Designing a minibinder against an ABM domain-containing protein

The target is an ABM domain-containing protein from unclassified Candidatus Aminicenantes, or possibly one domain of it: MNLRVGRRTGFMIPNPADTKNPSKTRGENMFARVTTLPFLVEKYDEGVRIFKESVVPAAKAQKGFRAAFLLGNRKDGRGLALTFWDDEASAVANEENLYYQEQLIKFLPNFTSDPIREGFEVVVEAR

The starting design is a 93-residue minibinder: SKLKKLKREILENFIELYFAAIRKDSEEAKEKIRMIIKLIKENIKPPSEYKSKLIKGLYDLLKVPIDDPNYKEKIVEIIELNEKLFEELEAAQ

This is the structural model for those sequences.
Amino acid sequence: MNLRVGRRTGFMIPNPADTKNPSKTRGENMFARVTTLPFLVEKYDEGVRIFKESVVPAAKAQKGFRAAFLLGNRKDGRGLALTFWDDEASAVANEENLYYQEQLIKFLPNFTSDPIREGFEVVVEAR
Amino acid sequence: SKLKKLKREILENFIELYFAAIRKDSEEAKEKIRMIIKLIKENIKPPSEYKSKLIKGLYDLLKVPIDDPNYKEKIVEIIELNEKLFEELEAAQ
Repeated sequence: MNLRVGRRTGFMIPNPADTKNPSKTRGENMFARVTTLPFLVEKYDEGVRIFKESVVPAAKAQKGFRAAFLLGNRKDGRGLALTFWDDEASAVANEENLYYQEQLIKFLPNFTSDPIREGFEVVVEAR
Repeated sequence: SKLKKLKREILENFIELYFAAIRKDSEEAKEKIRMIIKLIKENIKPPSEYKSKLIKGLYDLLKVPIDDPNYKEKIVEIIELNEKLFEELEAAQ
């Protein structure tokens, strides 16, 4: 079952057919989950704390985890959570194993509206 | 596991309930409350003090006007009861 919280905001669950072709993905680019976290401005620091203290450790425990970033704009309270995974299947699996719902529920009092979550293939990586 | 899938589905409905409350959408909020009650009753059979308190809290919330200034706080309190229930169920597994 898809998470309904993100559907109104344009969130898409990856096409199952895409996740069923693992043998064609050797050397496959990372997959990113990009989630807009619409914090109340006065709860911005609490949102950052929850990400750092709960989301990051929980994400690191998930199979296929590569990296996590939280971008923030303190002026309007908008957070942008970026998580990076070995492949799309790994990103989808963390949603099915309860991880996402358990983290999202902790943010609820901090939100002004529904979060927006999208998936992207990482097509260019540079450091 | 069946318990993990049940927990996920219940949490999804709580999240949707909370956002319905932000939007002041009383009909959607009641729909989610009733769905949570249904999921609990159909899938959690052993008696439990937390189960009883959770179901009572959900039925009581059906009677609260959506514009009650404490509506969202009541949802959070009910979510805390749900957490206790699932801690109990997970420990028994």

The target site combines polar helical residues (Glu95, Glu96, Asn97, Gln101, Glu102) with nonpolar ones (Leu104, Ile105, Leu108, Pro109). Loops supply Leu98 and the stretch from Phe111 to Pro115, and the target's Met1 and Arg4 complete the site. Below, residues numbered above 93 are the target's, and the rest are the binder's unless stated otherwise.

Every structure and outcome here reflects how a computer model sees the interface, and none comes from an experiment. Each mutant is made from and compared with the template, the best design so far, which is initially the starting design.

1. What happens with tyrosine in place of Arg8, which rests against Glu96 and Gln101, and methionine in place of Glu16, which has no lasting target contact? Predicted binding is weaker. Tyr8 keeps Gln101 but loses Glu96, and Leu11 loses Glu102. Arginine may suit this acidic patch better, though either replacement could be responsible.

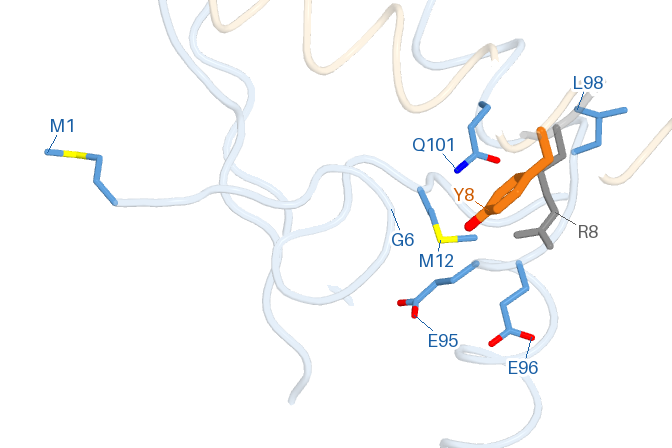
Tyrosine (orange) in place of Arg8 (gray), with target residues including Glu96 and Gln101 in blue. Only one of the repeated predictions is pictured each time, with dashes for its possible hydrogen bonds; a bond that most other predictions lack is treated as absent in the text.

2. In helix 1, Lys4 touches Asn97 and Leu98, Ile22 touches Thr112, and Arg23 forms a salt bridge with Asp114. What follows from phenylalanine, arginine and leucine in their respective places? The mutant is predicted to bind more weakly. Phe4 adds Glu96 and Arg22 adds Ser113, but the bridge disappears and Phe19 loses Phe111 and Ser113. The missing charge pair is one plausible cause.

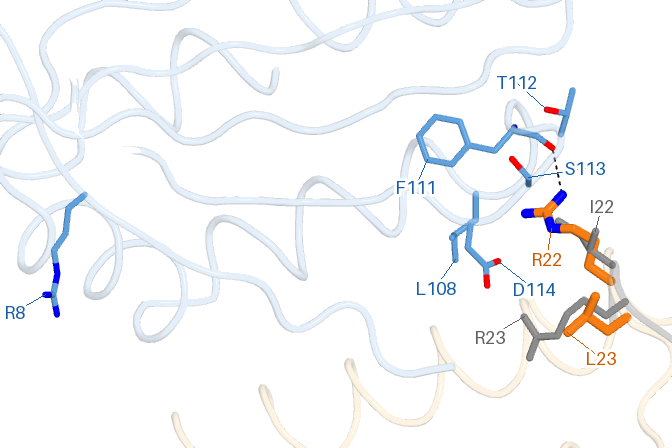
Arginine in place of Ile22 and leucine in place of Arg23, near target Thr112, Ser113 and Asp114.

3. Does valine in place of Pro46, a loop residue with no steady hold on the target, matter? Predicted binding is about the same, and the template stays. Valine makes no lasting contact either, which probably explains the result.

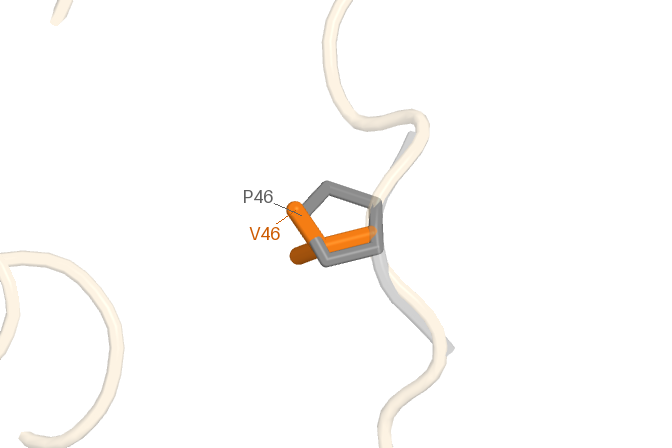
Valine in place of Pro46, with no target residue near enough to show.

4. How does histidine fare in place of Tyr18, which lies against Leu108? This mutant is less likely to bind, by the model. His18 still meets Leu108, but Leu11 loses Glu102 and Phe19 loses Ser113. The smaller, more polar ring may cover the leucine less well.

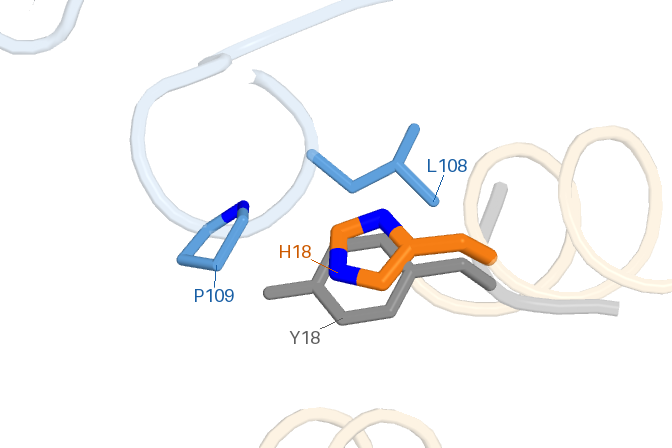
Histidine in place of Tyr18, beside target Leu108 and Pro109.

5. Lys7 touches Leu98 and forms a salt bridge with Glu102. What does histidine in its place do? Predicted binding is stronger, and His7 enters the template. It keeps Leu98 without the bridge, while Glu83 in helix 4 now meets Ile105 and approaches the like-charged Glu102. The added packing may help, but these contacts do not clearly explain the gain.

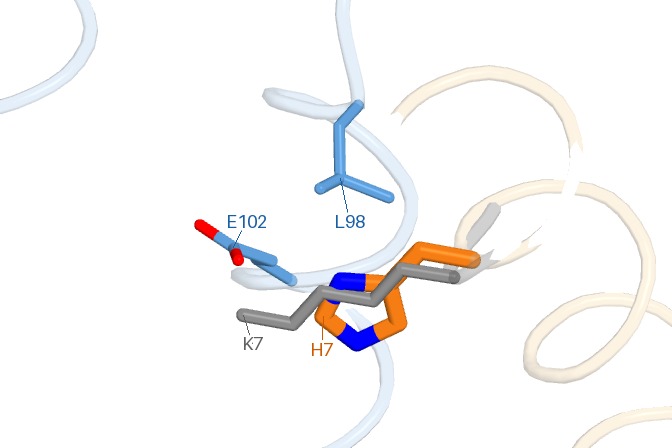
Histidine in place of Lys7, beside target Leu98 and Glu102.

6. Glu12 hydrogen-bonds to Gln101, and Ile15 nestles among Gln101, Leu104, Ile105 and Leu108. What about leucine in place of Glu12 with valine in place of Ile15? Predicted binding is far weaker. Leu12 touches Gln101 without a hydrogen bond, and the shorter Val15 no longer reaches Gln101 or Ile105. Either loss could undermine the middle of the interface.

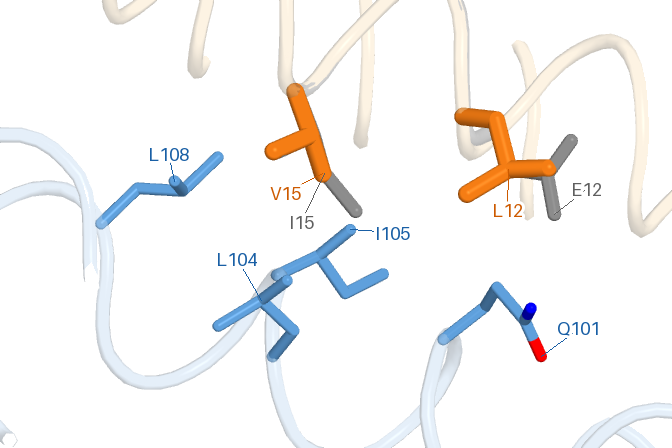
Leucine in place of Glu12 and valine in place of Ile15, with target Gln101, Leu104, Ile105 and Leu108.

7. Arg8 touches Gln101 and now hydrogen-bonds to the Glu96 backbone, while Ile79 in helix 4 leans on Ile105. What comes of asparagine in place of Arg8 and tryptophan in place of Ile79? The model finds the mutant far less likely to bind and cannot place it reliably. Asparagine may be too short or tryptophan too bulky, but there are no trustworthy contacts to check.

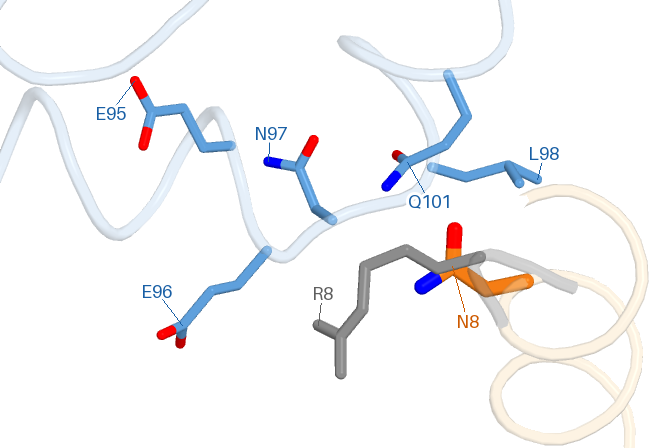
Asparagine in place of Arg8, with target Glu96, Leu98 and Gln101.

8. What if threonine stands in place of both Glu12, the partner of Gln101, and Ile79, the partner of Ile105? The mutant is predicted to bind much more weakly. Each threonine only grazes its partner, and the hydrogen bond is gone. Threonine probably offers too little reach at 12, too little nonpolar surface at 79, or both.

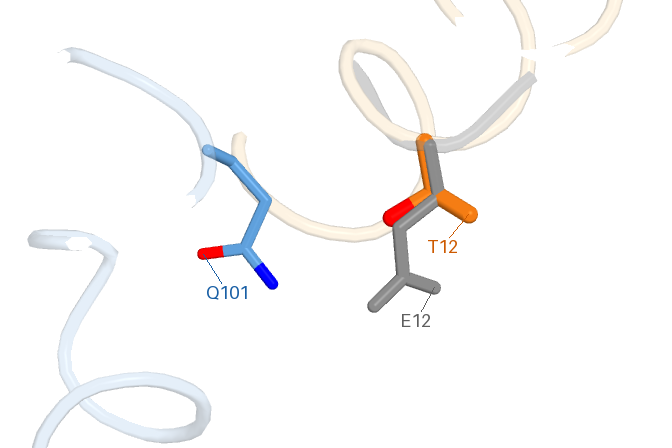
Threonine in place of Glu12, near target Gln101.

9. Phe19 spans Leu108, Phe111 and Ser113 through Pro115. How does leucine in its place fare, together with aspartate in place of Glu12 opposite Gln101? Predicted binding hardly changes, and neither is kept. Asp12 preserves the hydrogen bond, Leu19 retains only Asp114 and Pro115, and Tyr18 gains Pro109. The aromatic ring at 19 appears dispensable.

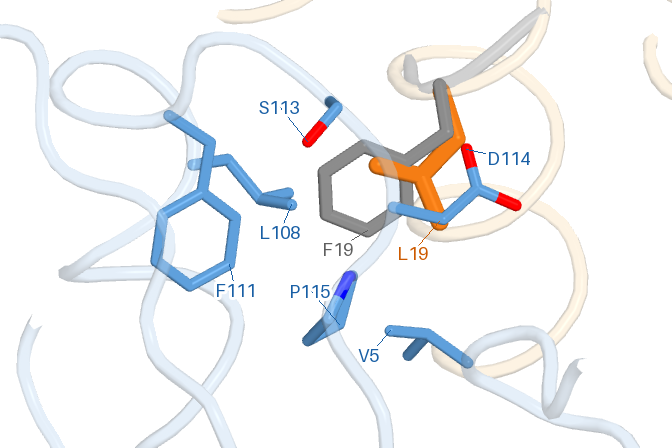
Leucine in place of Phe19 near target Leu108, Asp114 and Pro115, with the old binder laid onto the new pose.

10. In this template Lys4 only brushes Asn97 and Leu98. What does methionine in its place do? The mutant is about as likely to bind, by the model, so Lys4 stays. Met4 settles more fully against both residues, but this extra packing at the edge seems to count for little alone.

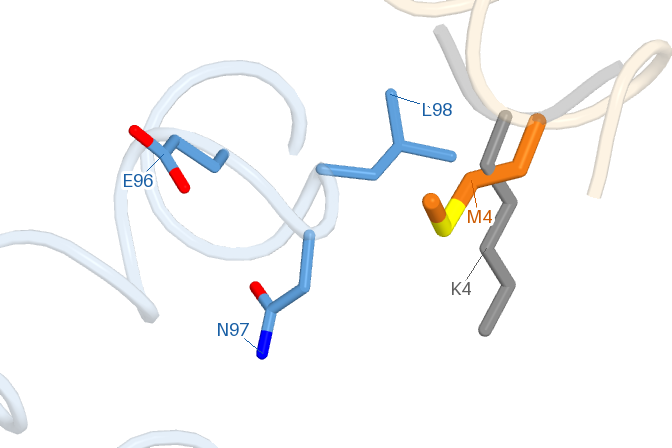
Methionine in place of Lys4, beside target Glu96, Asn97 and Leu98.

11. What is the effect of leucine in place of Val76, a helix 4 residue that just reaches Pro109? Predicted binding stays level, and the template is unchanged. Leu76 contacts Leu108 and Pro109, but Ile15 loses Leu108, so gain and loss may cancel.

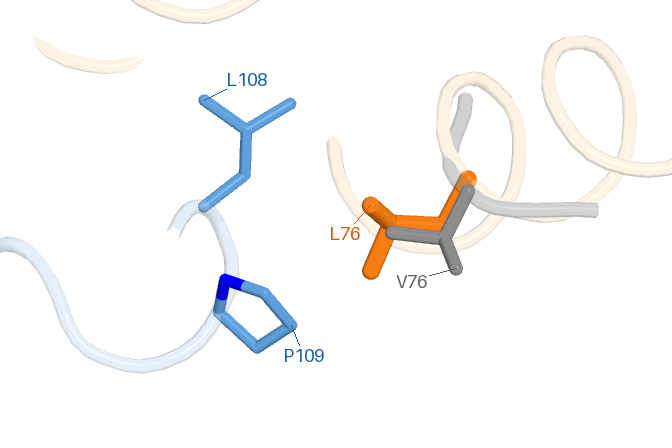
Leucine in place of Val76, beside target Leu108 and Pro109.

12. Phe19 lies along the target's loop, and Glu83 touches Ile105 close to the negative Glu102. What follows from tyrosine in place of Phe19 and glutamine in place of Glu83? Modelled binding is much the same, and neither is adopted. Tyr19 keeps most of the old contacts, and Gln83 keeps Ile105 without the like charge, suggesting that the repulsion costs little.

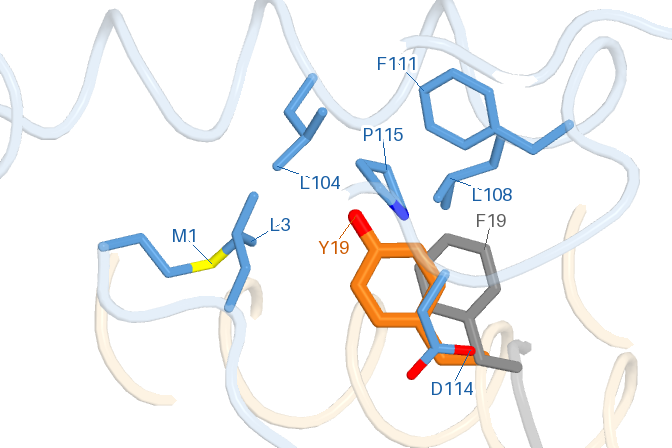
Tyrosine in place of Phe19, with target Leu108, Phe111, Asp114 and Pro115.

13. Leu11 sits against Gln101, Glu102 and Ile105, and Ile79 also meets Ile105. What happens with asparagine in place of Leu11 and alanine in place of Ile79? Predicted binding is far weaker, with no dependable arrangement of the complex. A likely reading is that Ile105 needs the nonpolar cover that both replacements reduce.

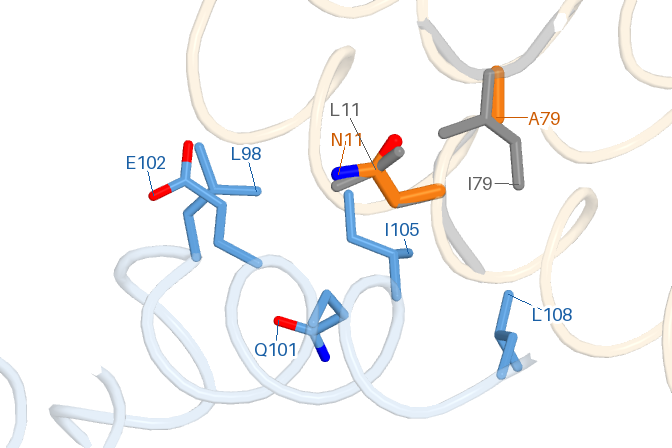
Asparagine in place of Leu11 and alanine in place of Ile79, laid onto the earlier pose near target Gln101, Glu102 and Ile105.

14. Lys4 skims Asn97 and Leu98, Arg23 pairs with Asp114, and Ile79 touches Ile105. How do phenylalanine, glutamine and asparagine fare in their respective places? By the model, the mutant is much less likely to bind, and its position on the target is uncertain. Removing the charge at 23 and putting a polar group beside Ile105 are both plausible causes.

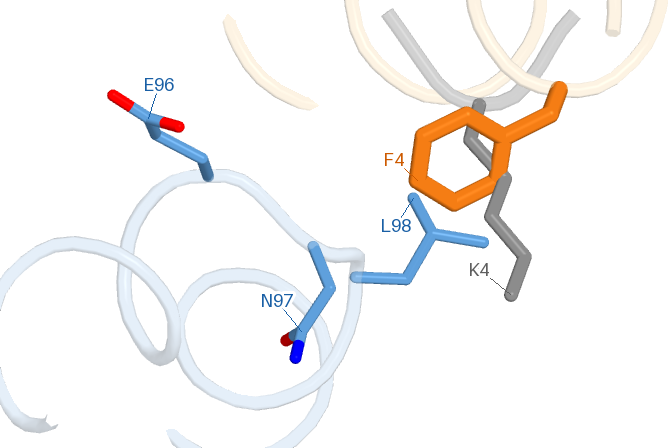
Phenylalanine in place of Lys4, with target Glu96, Asn97 and Leu98.

15. Ile15 faces Gln101 and the nonpolar patch, while Tyr18 touches Leu108 and hydrogen-bonds to its backbone. What about glutamate in place of Ile15 and phenylalanine in place of Tyr18? The mutant is predicted to bind far more weakly. Glu15 loses Leu108, and Phe18 cannot make the hydrogen bond. Pressing a charge against Leu104 and Ile105 is probably costly, although its effect is not isolated.

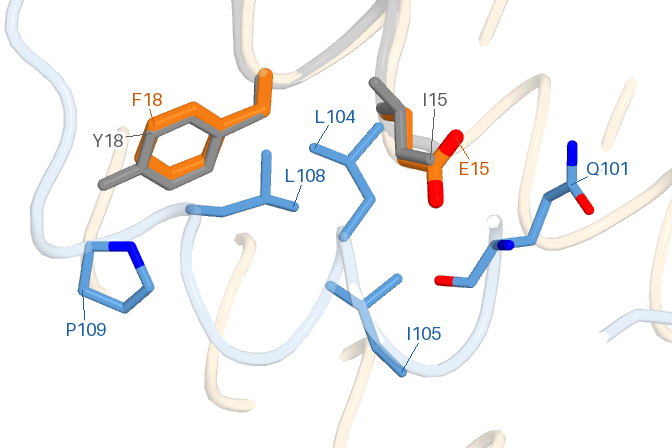
Glutamate in place of Ile15 and phenylalanine in place of Tyr18, with target Leu104, Ile105 and Leu108.

16. Lys4 lightly touches Asn97 and Leu98, Phe19 covers Leu108 and the loop beyond, and Ala92 has no lasting target contact. What comes of methionine in place of both Lys4 and Ala92, with leucine in place of Phe19? The mutant is predicted to bind more tightly and becomes the template. Met4 rests on Asn97 and Leu98, and Leu19 on Asp114 and Pro115. Arg8 gains Leu98, Tyr18 trades its hydrogen bond for contact with Pro109, and Ile22 shifts from Thr112 to Phe111. Met4 and Leu19 bring no gain in mutants 10 and 9, so small effects may add up, or Met92 may help indirectly.

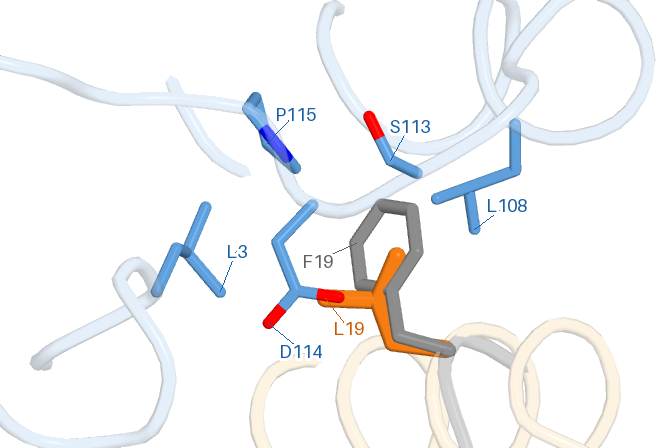
Leucine in place of Phe19, with target Leu108, Asp114 and Pro115 and the old binder superimposed on the new pose.

17. Glu12 now touches the target's Met1, while Met35 in helix 2 makes no steady target contact. What do aspartate in place of Glu12 and alanine in place of Met35 do? Predicted binding is essentially unchanged, and the template stands. Asp12 hydrogen-bonds to Gln101 and Ala35 stays out of contact, again suggesting that either acid serves at 12.

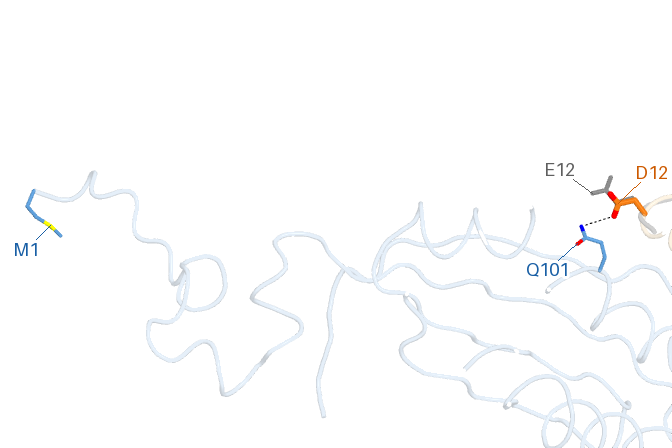
Aspartate in place of Glu12, with target Met1 and Gln101.

18. What happens with leucine in place of Val76, which grazes Pro109, and alanine in place of Leu81, which has no regular target partner? Predicted binding is stronger, and both replacements join the template. Leu76 sits against Pro109, while Ala81 makes no lasting contact. The longer reach may help, but leucine alone is neutral in mutant 11, so Ala81 or the newer template probably matters too.

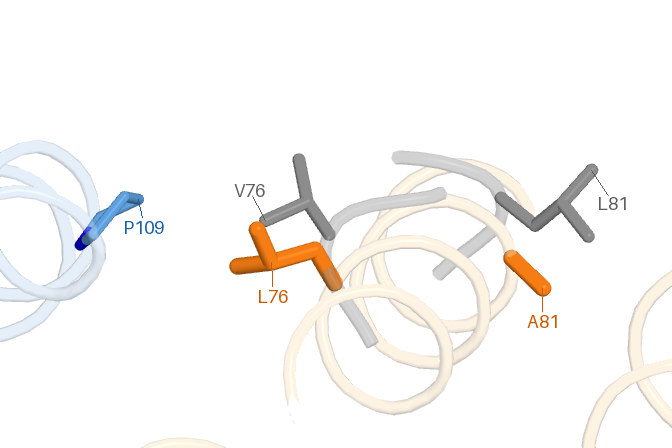
Leucine in place of Val76 and alanine in place of Leu81, with target Pro109.

19. Leu11 contacts Gln101 and Ile105, and Leu76 contacts Pro109. How does valine fare in place of each? The mutant is predicted to bind more weakly, so both leucines stay. Val11 touches Leu98 and Gln101 but misses Ile105, and Val76 has no steady partner. Valine seems too short at one or both positions.

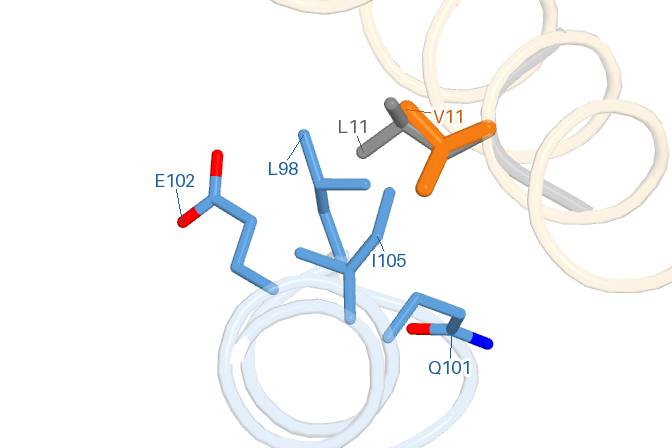
Valine in place of Leu11, with target Leu98, Gln101, Glu102 and Ile105.

The best design overall is mutant 18, which carries Met4, His7, Leu19, Leu76, Ala81 and Met92. Its interface is modelled with confidence, and its predicted binding is far stronger than that of the starting design.

Its sequence is: SKLMKLHREILENFIELYLAAIRKDSEEAKEKIRMIIKLIKENIKPPSEYKSKLIKGLYDLLKVPIDDPNYKEKILEIIEANEKLFEELEAMQ

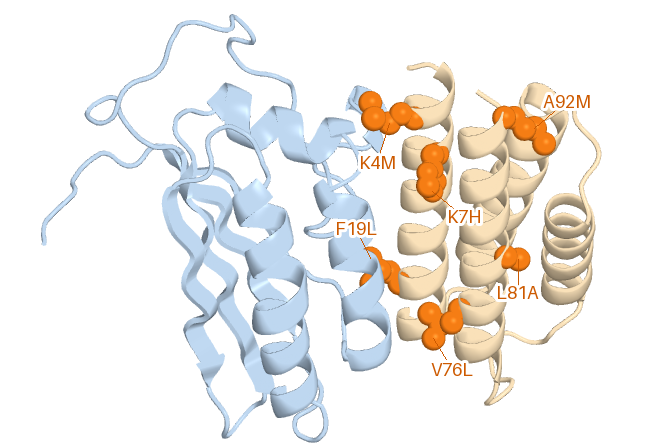
The final complex, with the target pale blue, the binder pale orange and side chains that differ from the start as orange spheres.

Against this target, the predictions favor a nonpolar center on helix 1, with Leu11 and Ile15 covering Ile105 and its neighbors, and tyrosine rather than histidine at 18 beside Leu108. In helix 4 they favor Leu76 against Pro109, in company with Ala81. Ile79 also seems worth keeping: although it has no steady contact in the final complex, every mutant that replaces it, always alongside other replacements, has far weaker predicted binding.

Around that center, the predictions favor Arg8 at Glu96, an acid at 12 that can hydrogen-bond to Gln101, Arg23 opposite Asp114, and histidine over lysine at 7 beside Leu98. Methionine fits at 4, and position 19 accepts leucine or an aromatic ring. Judging mostly from combined replacements, they argue against giving up the polar partners at 8, 12 and 23, and against shorter, polar or charged side chains at 11, 15 and 79.